Exploring a minibinder against a cyanobacterial DALR domain protein

The target is a DALR anticodon binding domain-containing protein from Cyanophyceae, or possibly one domain of it. Its binding site combines aromatic side chains with a serine-rich helix end and the loop that follows.

Target sequence: MTKTRIIKSIYPLTIKIINISIQQQLQQFLFTQLLNLDRANFTHFLSNNLPISLYRLPNIDAFTYRCAIAFQLSSHSPLSPLTLADTIFNTLQQQPNHPEETLSLTFTLKLLDPGWLEFTLCDRSLSCWLQSWQIFPYPRKRFTQKSTTHDNLWPLQYTYARCCTLLRLGEQEQLITLKNPLFPPYQWPLSTSHSIPWSSLGLNQFERSLISQMLLTVDRLLNESGSHEIKLALALSEHFLEFERHCRIFGATSRYKPQLSQARLGLVAITQILLQGLWLSQTEQPPRHRL

Starting minibinder, 85 residues: EEEEEEEEEEISERLNKIKEKIMDRAEDEDFFDKDMITIDLGALAKILKSKDIPKWIRENAVMFIKAIYELVFGTDEEFDFEFDE

Modelled complex:
């Protein structure tokens, strides 16, 4: 009886952060490794620049990307998917460690029967990913006028305005500093001199659930084949409102754990810019930051 | 002969198109596409029962079907096929 089973595992596998989509970084990294292998049975896949399929698993206790590359390659090779995946695994295992000079992501890499590769993000790397929002350009989608503008956008407008209100209050309470002018389109809303203590997050289930949705949203924004922006915005809004209900920012938290408040306001900032970008993909008018 | 190689390439391209569609649908968090994935897997399985398909293409595609079914539905036992000859 064949069940999914771990055959090999290696930790650490470290990849430099070069954009905010983890899916794209893994795809680019894997494509480069296939080119370096220079195998005849990879030629069809590489010469046609076929996309590497990655699936984000739903578990929020560990952010895992399951890769189908071996199954894609097996369509043009008599080698089994497991043999192909094992070849790729061994190449990735031999990667040299890099000195920590830039932001990087660290994964556990697993080879699973019958030919999956799985990348599980280390929790310490979440701080690096969160910090990268201040460094790299944000995903930008061209506005496309849609006949479905009758969709109920009120939850998106409400949640966006709520994020902006929390950020203004955070500045008033001297926890953060906002840019001038406020909430510029497609830009990080906090002053570039402001440092967010991301390591102060406890990463409870509500924080993890919001971060999980942020990871998915970014991966989907860079995929221009789908028109799922409203669905992504509503899902992000739902996760944010649950986070807000259970994760205190002000009051006792800001008095006794101000670094936690600052880190949670950083999550509000990421939510704000993602909702703004999703809104601007749907309409020409910016969302209101005050209701 | 060259005709057999061309037919093998055509079959491979048809199967790859279906595989790509299945993989694209499996990326969606929304399980509204589960029924479409099942239909596409069934269509793939139907093509694989043809006697004209090289054995290695069939075996690799069967492994793909089982793996995707487990990814989407959490088990591969309900979609197990046997292609014995």
């Amino acid at each position: 009886m064949t069940k999914t089973r771990i055959i090999k595992s290696i930790y650490p596998l470290t990849i430099k952060i070069i954009n905010i989509s983890i899916q794209q970084q893994l795809q680019q990294f894997l494509f480069t490794q296939l080119l370096n292998l220079d195998r005849a049975n990879f030629t069809h896949f590489l010469s046609n620049n076929l996309p590497i399929s990655l699936y984000r698993l739903p578990n929020i206790d560990a952010f895992t990307y399951r890769c189908a590359i071996a199954f894609q390659l097996s369509s043009h090779s008599p080698l089994s998917p497991l043999t192909l995946a094992d070849t790729i695994f061994n190449t990735l295992q031999q990667q040299p460690n890099h000195p920590e000079e830039t932001l990087s992501l660290t994964f556990t890499l697993k080879l699973l029967d019958p030919g999956w590769l799985e990348f599980t993000l280390c929790d310490r790397s979440l701080s690096c990913w969160l910090q990268s929002w201040q460094i790299f350009p944000y995903p930008r989608k061209r506005f496309t006028q849609k006949s479905t503008t009758h969709d109920n956008l009120w939850p998106l407008q409400y949640t966006y305005a709520r994020c902006c209100t929390l950020l203004r209050l955070g500045e008033q309470e001297q926890l953060i500093t906002l840019k001038n002018p406020l909430f510029p389109p497609y830009q990080w809303p906090l002053s570039t001199s402001h440092s967010i203590p991301w390591s102060s997050l406890g990463l409870n289930q509500f924080e993890r659930s919001l971060i999980s949705q942020m990871l998915l949203t970014v991966d989907r924004l860079l995929n221009e084949s789908g028109s799922h922006e409203i669905k992504l915005a509503l899902a992000l809004s739902e996760h944010f409102l649950e986070f807000e209900r259970h994760c205190r920012i002000f009051g006792a938290t800001s008095r006794y754990k101000p670094q936690l408040s600052q880190a949670r306001l950083g999550l509000v900032a990421i939510t704000q810019i993602l909702l703004q970008g999703l809104w601007l993909s749907q309409t020409e008018q910016p969302p209101r930051h005050r209701l | 002969e060259e005709e057999e190689e061309e037919e093998e390439e055509e079959i491979s391209e048809r199967l790859n198109k279906i595989k790509e569609k299945i993989m694209d649908r499996a990326e969606d968090e929304d399980f509204f596409d589960k029924d479409m994935i099942t239909i596409d897997l069934g269509a793939l399985a139907k093509i694989l029962k043809s006697k004209d398909i090289p054995k290695w293409i069939r075996e690799n595609a069967v492994m793909f079907i089982k793996a995707i079914y487990e990814l989407v539905f959490g088990t591969d036992e309900e979609f197990d096929f046997e292609f014995d000859e």

All structures here are computer models, and every effect on binding is predicted from them rather than measured.

Initially, the binder's first helix hydrogen-bonds to target Ser75 and His76 and rests against Tyr55, while its third helix covers target Phe71, Trp116 and the loop around Pro78. Each step makes substitutions in the template, the best binder design so far.

Problem: What do Met23Arg in the first helix and Asp28Asn in the following loop do?

Solution: The pair is predicted to be damaging, so the template stays. Met23 lies against target Ser53, Tyr55 and Gln72, whereas Asp28 only grazes the target. The variant cannot be placed reliably, perhaps because a charged arginine suits methionine's packing site poorly.

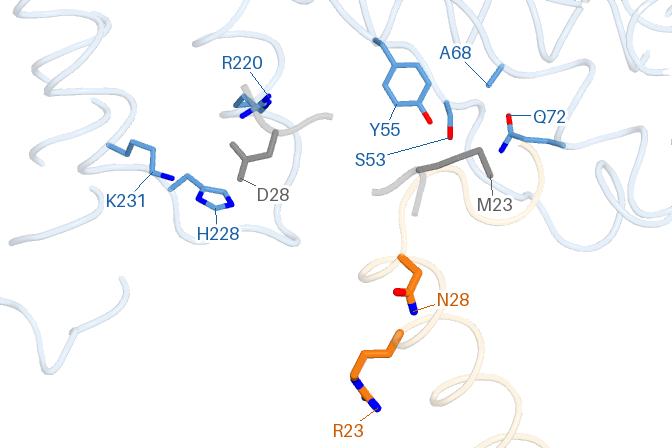
Met23Arg and Asp28Asn overlaid on the earlier pose near target Tyr55, Gln72 and Arg220, with old side chains gray, new ones orange and target residues blue. Only one of the repeated predictions is pictured each time, with dashes for its possible hydrogen bonds; a bond that most other predictions lack is treated as absent in the text.

Problem: How about Asn16Thr in the first helix with Ala67Tyr in the third?

Solution: This variant scores below the template and is dropped. Asn16 hydrogen-bonds to target Ser75 and His76, and Ala67 sits against target Phe71 and Trp116. Threonine may lack the reach, or tyrosine may be too bulky, but there is no dependable model of the new contacts.

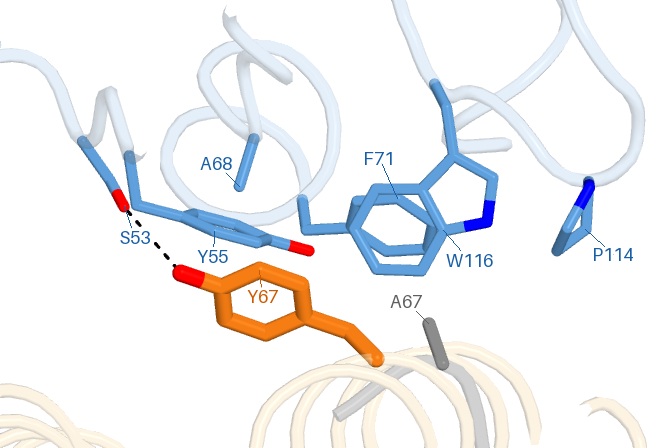
Ala67Tyr beside target Phe71, Pro114 and Trp116.

Problem: What happens with Met23Leu alone?

Solution: It is expected to give a stronger binder and becomes the template. Leucine keeps the packing against target Ser53, Tyr55 and Gln72, though a backbone hydrogen bond to Tyr55 goes. Elsewhere, binder Lys19 gains a hydrogen bond to target Ser74, and binder Phe31 meets target Lys231. A less flexible hydrophobic side chain may settle here more readily.

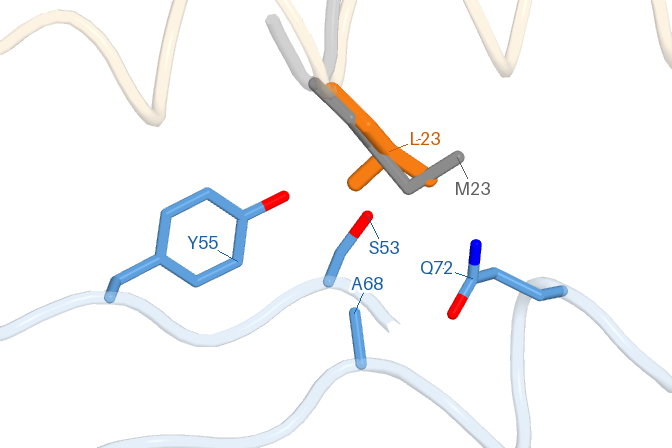
Met23Leu among target Ser53, Tyr55, Ala68 and Gln72.

Problem: What follows from Glu27Asn in the first helix and Asn60His in the third?

Solution: They are predicted to be tolerated, without gain, and are not kept. Position 27 loses its hydrogen bond to target Ser53, and both it and Leu23 lose contact with target Tyr55. His60 preserves asparagine's hydrogen bonds to the target backbone at Ser74, Ser77 and Leu79 and touches more of that loop. Gains and losses may cancel.

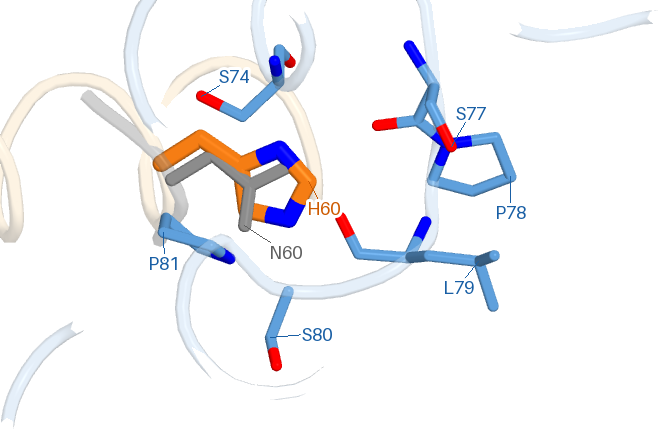
Asn60His beside target Ser74 and the loop from Ser77 to Pro81.

Problem: How does Asn60Leu fare at the same spot?

Solution: A far weaker binder is expected, and the template stands. No reliable binding arrangement emerges. Leucine is close to asparagine in size, but its side chain cannot hydrogen-bond to the target backbone. Since histidine keeps those bonds in a tolerated variant, they are probably what this position needs.

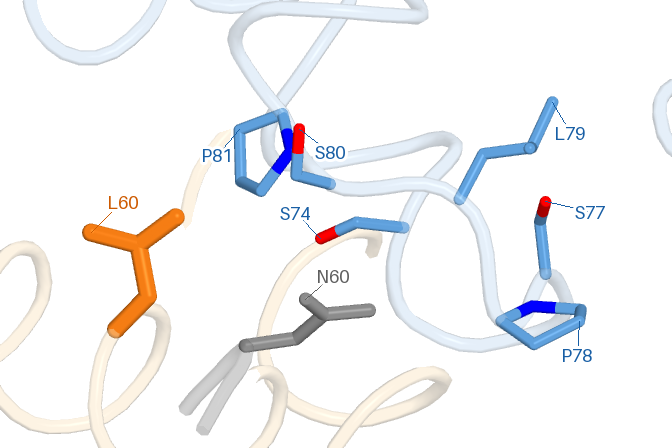
Asn60Leu overlaid on the earlier pose near target Ser74, Ser77 and Leu79.

Problem: What if Ala26Leu, in the first helix, accompanies Asp28Asn?

Solution: The combination scores above the template, and both carry forward. Leu26 offers target Tyr55 a larger hydrophobic surface than alanine, while position 28 trades a salt bridge with target Arg220 for a backbone hydrogen bond. Binder Ile68 now reaches target Trp116, although Leu23 and Glu27 leave target Tyr55, and Phe31 leaves target Lys231. Neither substitution can be credited alone, but Asn28's presence here points toward Arg23 as the first step's difficulty.

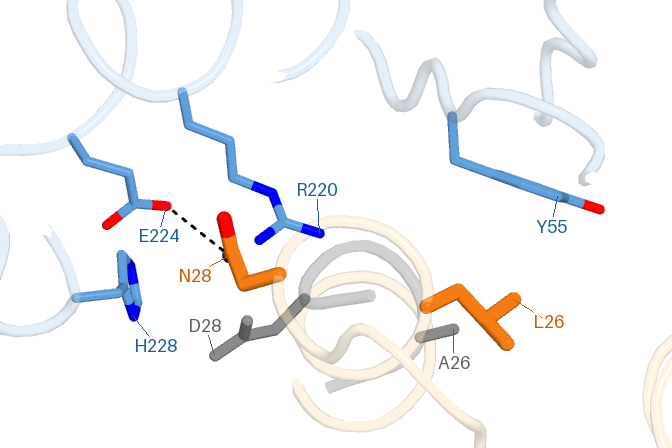
Ala26Leu and Asp28Asn near target Tyr55 and Arg220.

Problem: What comes of Asp24Lys in the first helix and Phe31Asp in the next loop?

Solution: The pair is predicted to be advantageous and joins the template. Neither position holds a lasting target contact before or after. Binder Glu13 gains a hydrogen bond to target His44, and Asn28 loses its bond to target Arg220. These contacts do not explain the improvement.

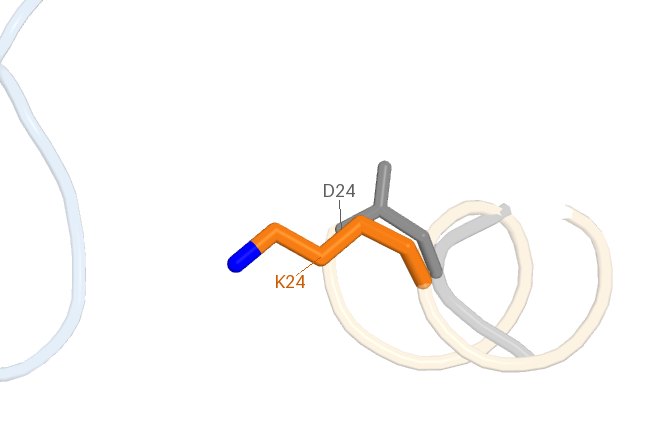
Asp24Lys, with no target residue near enough to show.

Problem: How do Glu20Leu in the first helix and Leu71Gln in the third compare with the template?

Solution: They score above it, and both are adopted. Glu20 has no stable partner, whereas Leu20 rests on target Pro51. Gln71 exchanges leucine's contact with target Trp116 for hydrogen bonds to target Tyr55 and Arg66, plus packing against that tyrosine. Binder Ser12 also nestles against target Ser75, while Glu13's bond disappears. Both new side chains seem to match their neighbors, but their contributions cannot be separated.

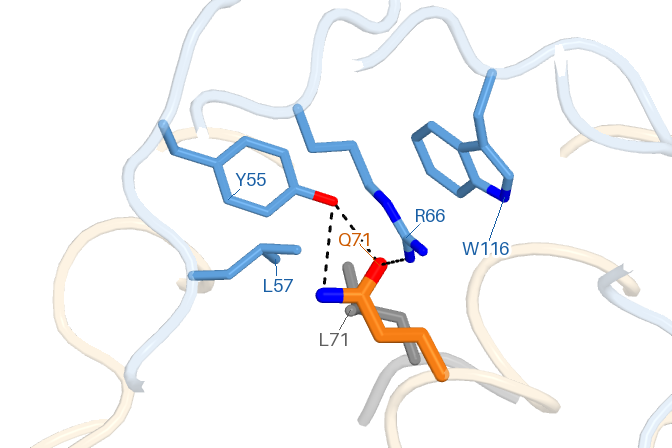
Leu71Gln among target Tyr55, Arg66 and Trp116.

Problem: What about Ile39Glu in the second helix and Trp56Tyr in the third?

Solution: Predicted binding is about unchanged, so neither is kept. Position 39 has no consistent target contact either way. Tyr56 still covers target Ser77 and Pro78 but loses the larger tryptophan's contacts with Ser75 and His76.

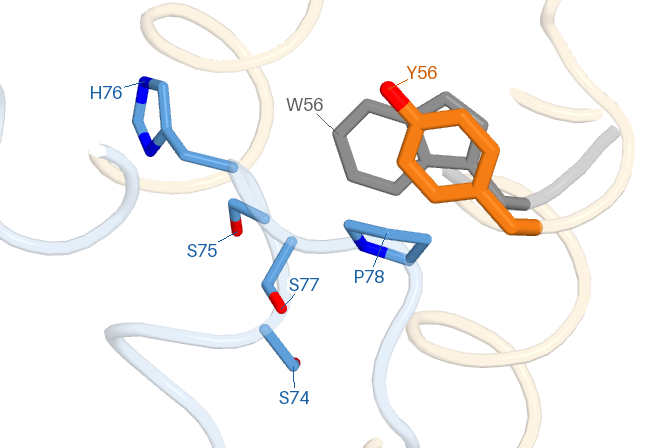
Trp56Tyr beside target Ser75, His76, Ser77 and Pro78.

Problem: What does Trp56Tyr do by itself?

Solution: It scores about level with the template, which retains tryptophan. The same contacts are lost, and binder Glu13 now touches target His44. A smaller aromatic ring over target Ser77 and Pro78 appears sufficient.

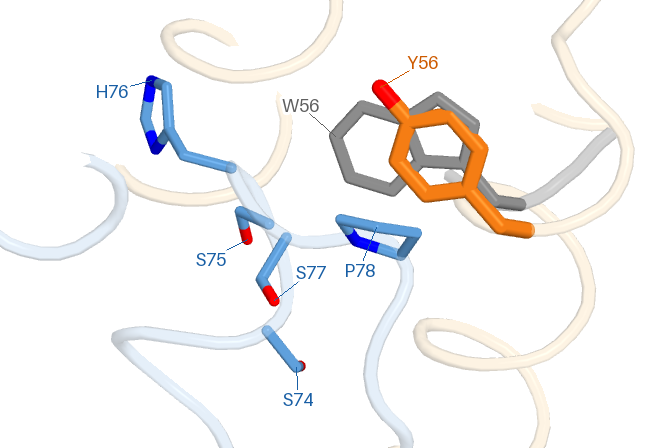
Trp56Tyr alone, beside target residues Ser74 through Pro78.

Problem: What is the effect of Glu29Val, in the loop after the first helix?

Solution: The substitution is predicted to be tolerated but brings no advantage and is left behind. Valine contacts target Arg56, Pro58 and Leu216, where glutamate has no settled partner. Extra packing at this edge seems to add little.

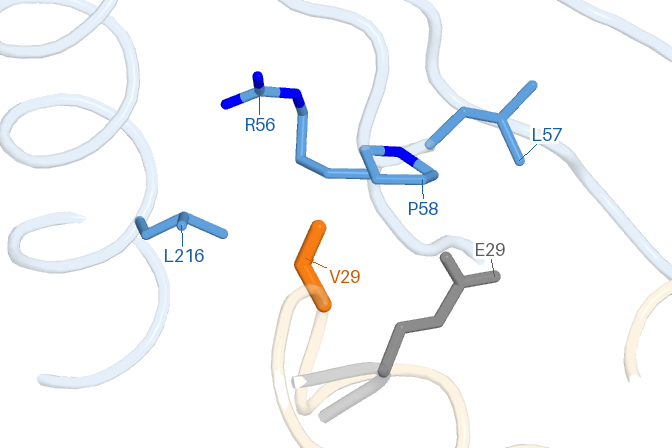
Glu29Val near target Arg56, Pro58 and Leu216.

Problem: How does the design respond to Lys19Met in the first helix and Ile68Lys in the third?

Solution: The pair is predicted to be severely damaging and is discarded. Lys19 hydrogen-bonds to target Ser74, Ser75 and the Phe71 backbone, while Ile68 leans on target Trp116. Methionine cannot donate those bonds, and Lys68 puts a charge into a hydrophobic contact. Either could be responsible, as the variant has no trustworthy modelled placement.

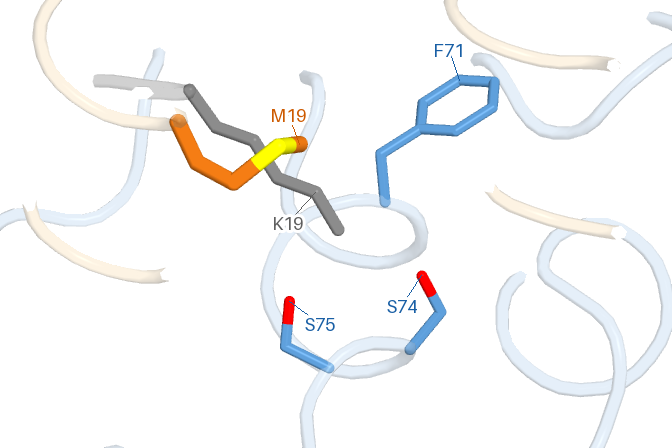
Lys19Met overlaid on the earlier pose near target Phe71, Ser74 and Ser75.

Problem: Where do Lys17Arg in the first helix and Asp76Glu in the tail lead?

Solution: Similar binding is expected, and the template remains. Both substitutions preserve charge, and neither position engages the target steadily in either form.

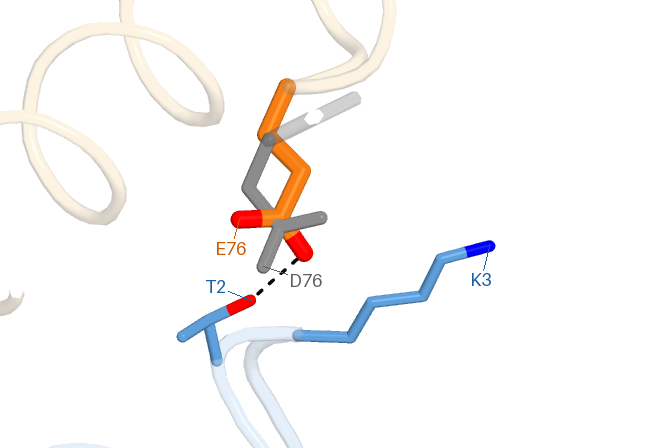
Asp76Glu near target Thr2 and Lys3.

Problem: What happens with Glu9Ser in the first helix and Glu77Asn in the tail?

Solution: The variant scores roughly even with the template and is not adopted. Position 9 loses a glancing contact with target His44, and Asn77 just brushes target Met1. Both appear peripheral.

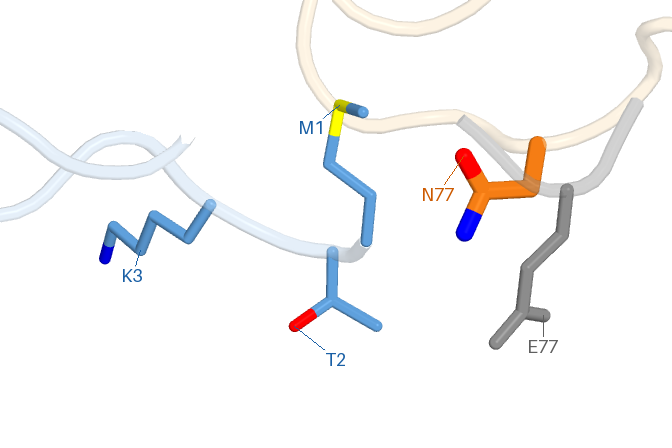
Glu77Asn near target Met1, Thr2 and Lys3.

Problem: What does reversing a tail charge with Glu78Lys do?

Solution: It is predicted to be neutral, so the template is unchanged. Neither side chain makes a persistent target contact, which probably explains why the charge matters little.

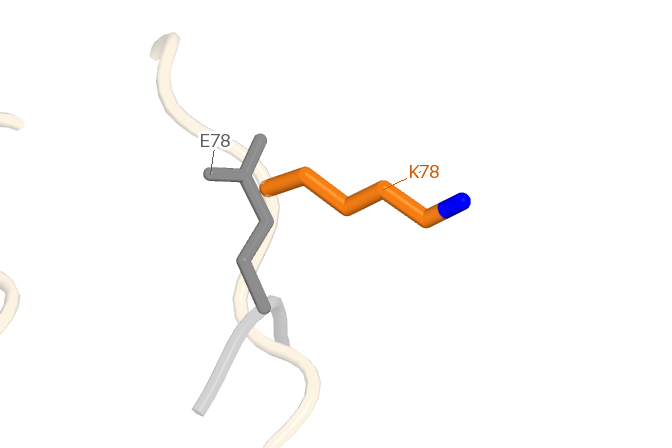
Glu78Lys, with no target residue close enough to draw.

The best design is the template from the eighth step, carrying Glu20Leu, Met23Leu, Asp24Lys, Ala26Leu, Asp28Asn, Phe31Asp and Leu71Gln. Its interface is modelled with confidence, and it is expected to be a far stronger binder than the start.

Final sequence: EEEEEEEEEEISERLNKIKLKILKRLENEDDFDKDMITIDLGALAKILKSKDIPKWIRENAVMFIKAIYEQVFGTDEEFDFEFDE

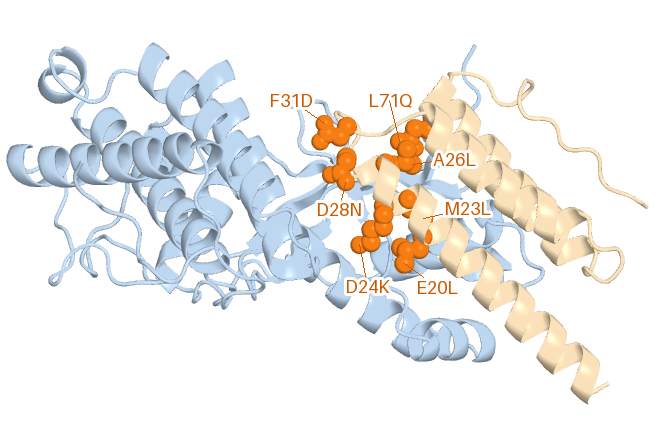
The whole final complex, with the target pale blue, the binder pale orange and side chains that differ from the start as orange spheres.

The predictions favor a binder that surrounds the target's Ser74 and Ser75 region with hydrogen bonds, supplied by binder Ser12, Asn16, Lys19 and Asn60. The evidence is clearest at position 60, where histidine appears acceptable but leucine is strongly disfavored. Nearby, position 56 takes either tryptophan or tyrosine.

They also favor hydrophobic packing beside that polar network. Leu23 is the only gain shown in isolation. Leu20 on target Pro51, Leu26 on target Tyr55, and polar Gln71 bonding to target Tyr55 and Arg66 each arrive within a favorable pair. Binder Phe64, Ala67 and Ile68 cover the target's Phe71 and Trp116 patch.

Paired substitutions suggest avoiding positive charge at 23 or 68, bulk at 67, and shorter or nonpolar replacements at 16 or 19, although none is tested alone. Changes in the tail make little predicted difference.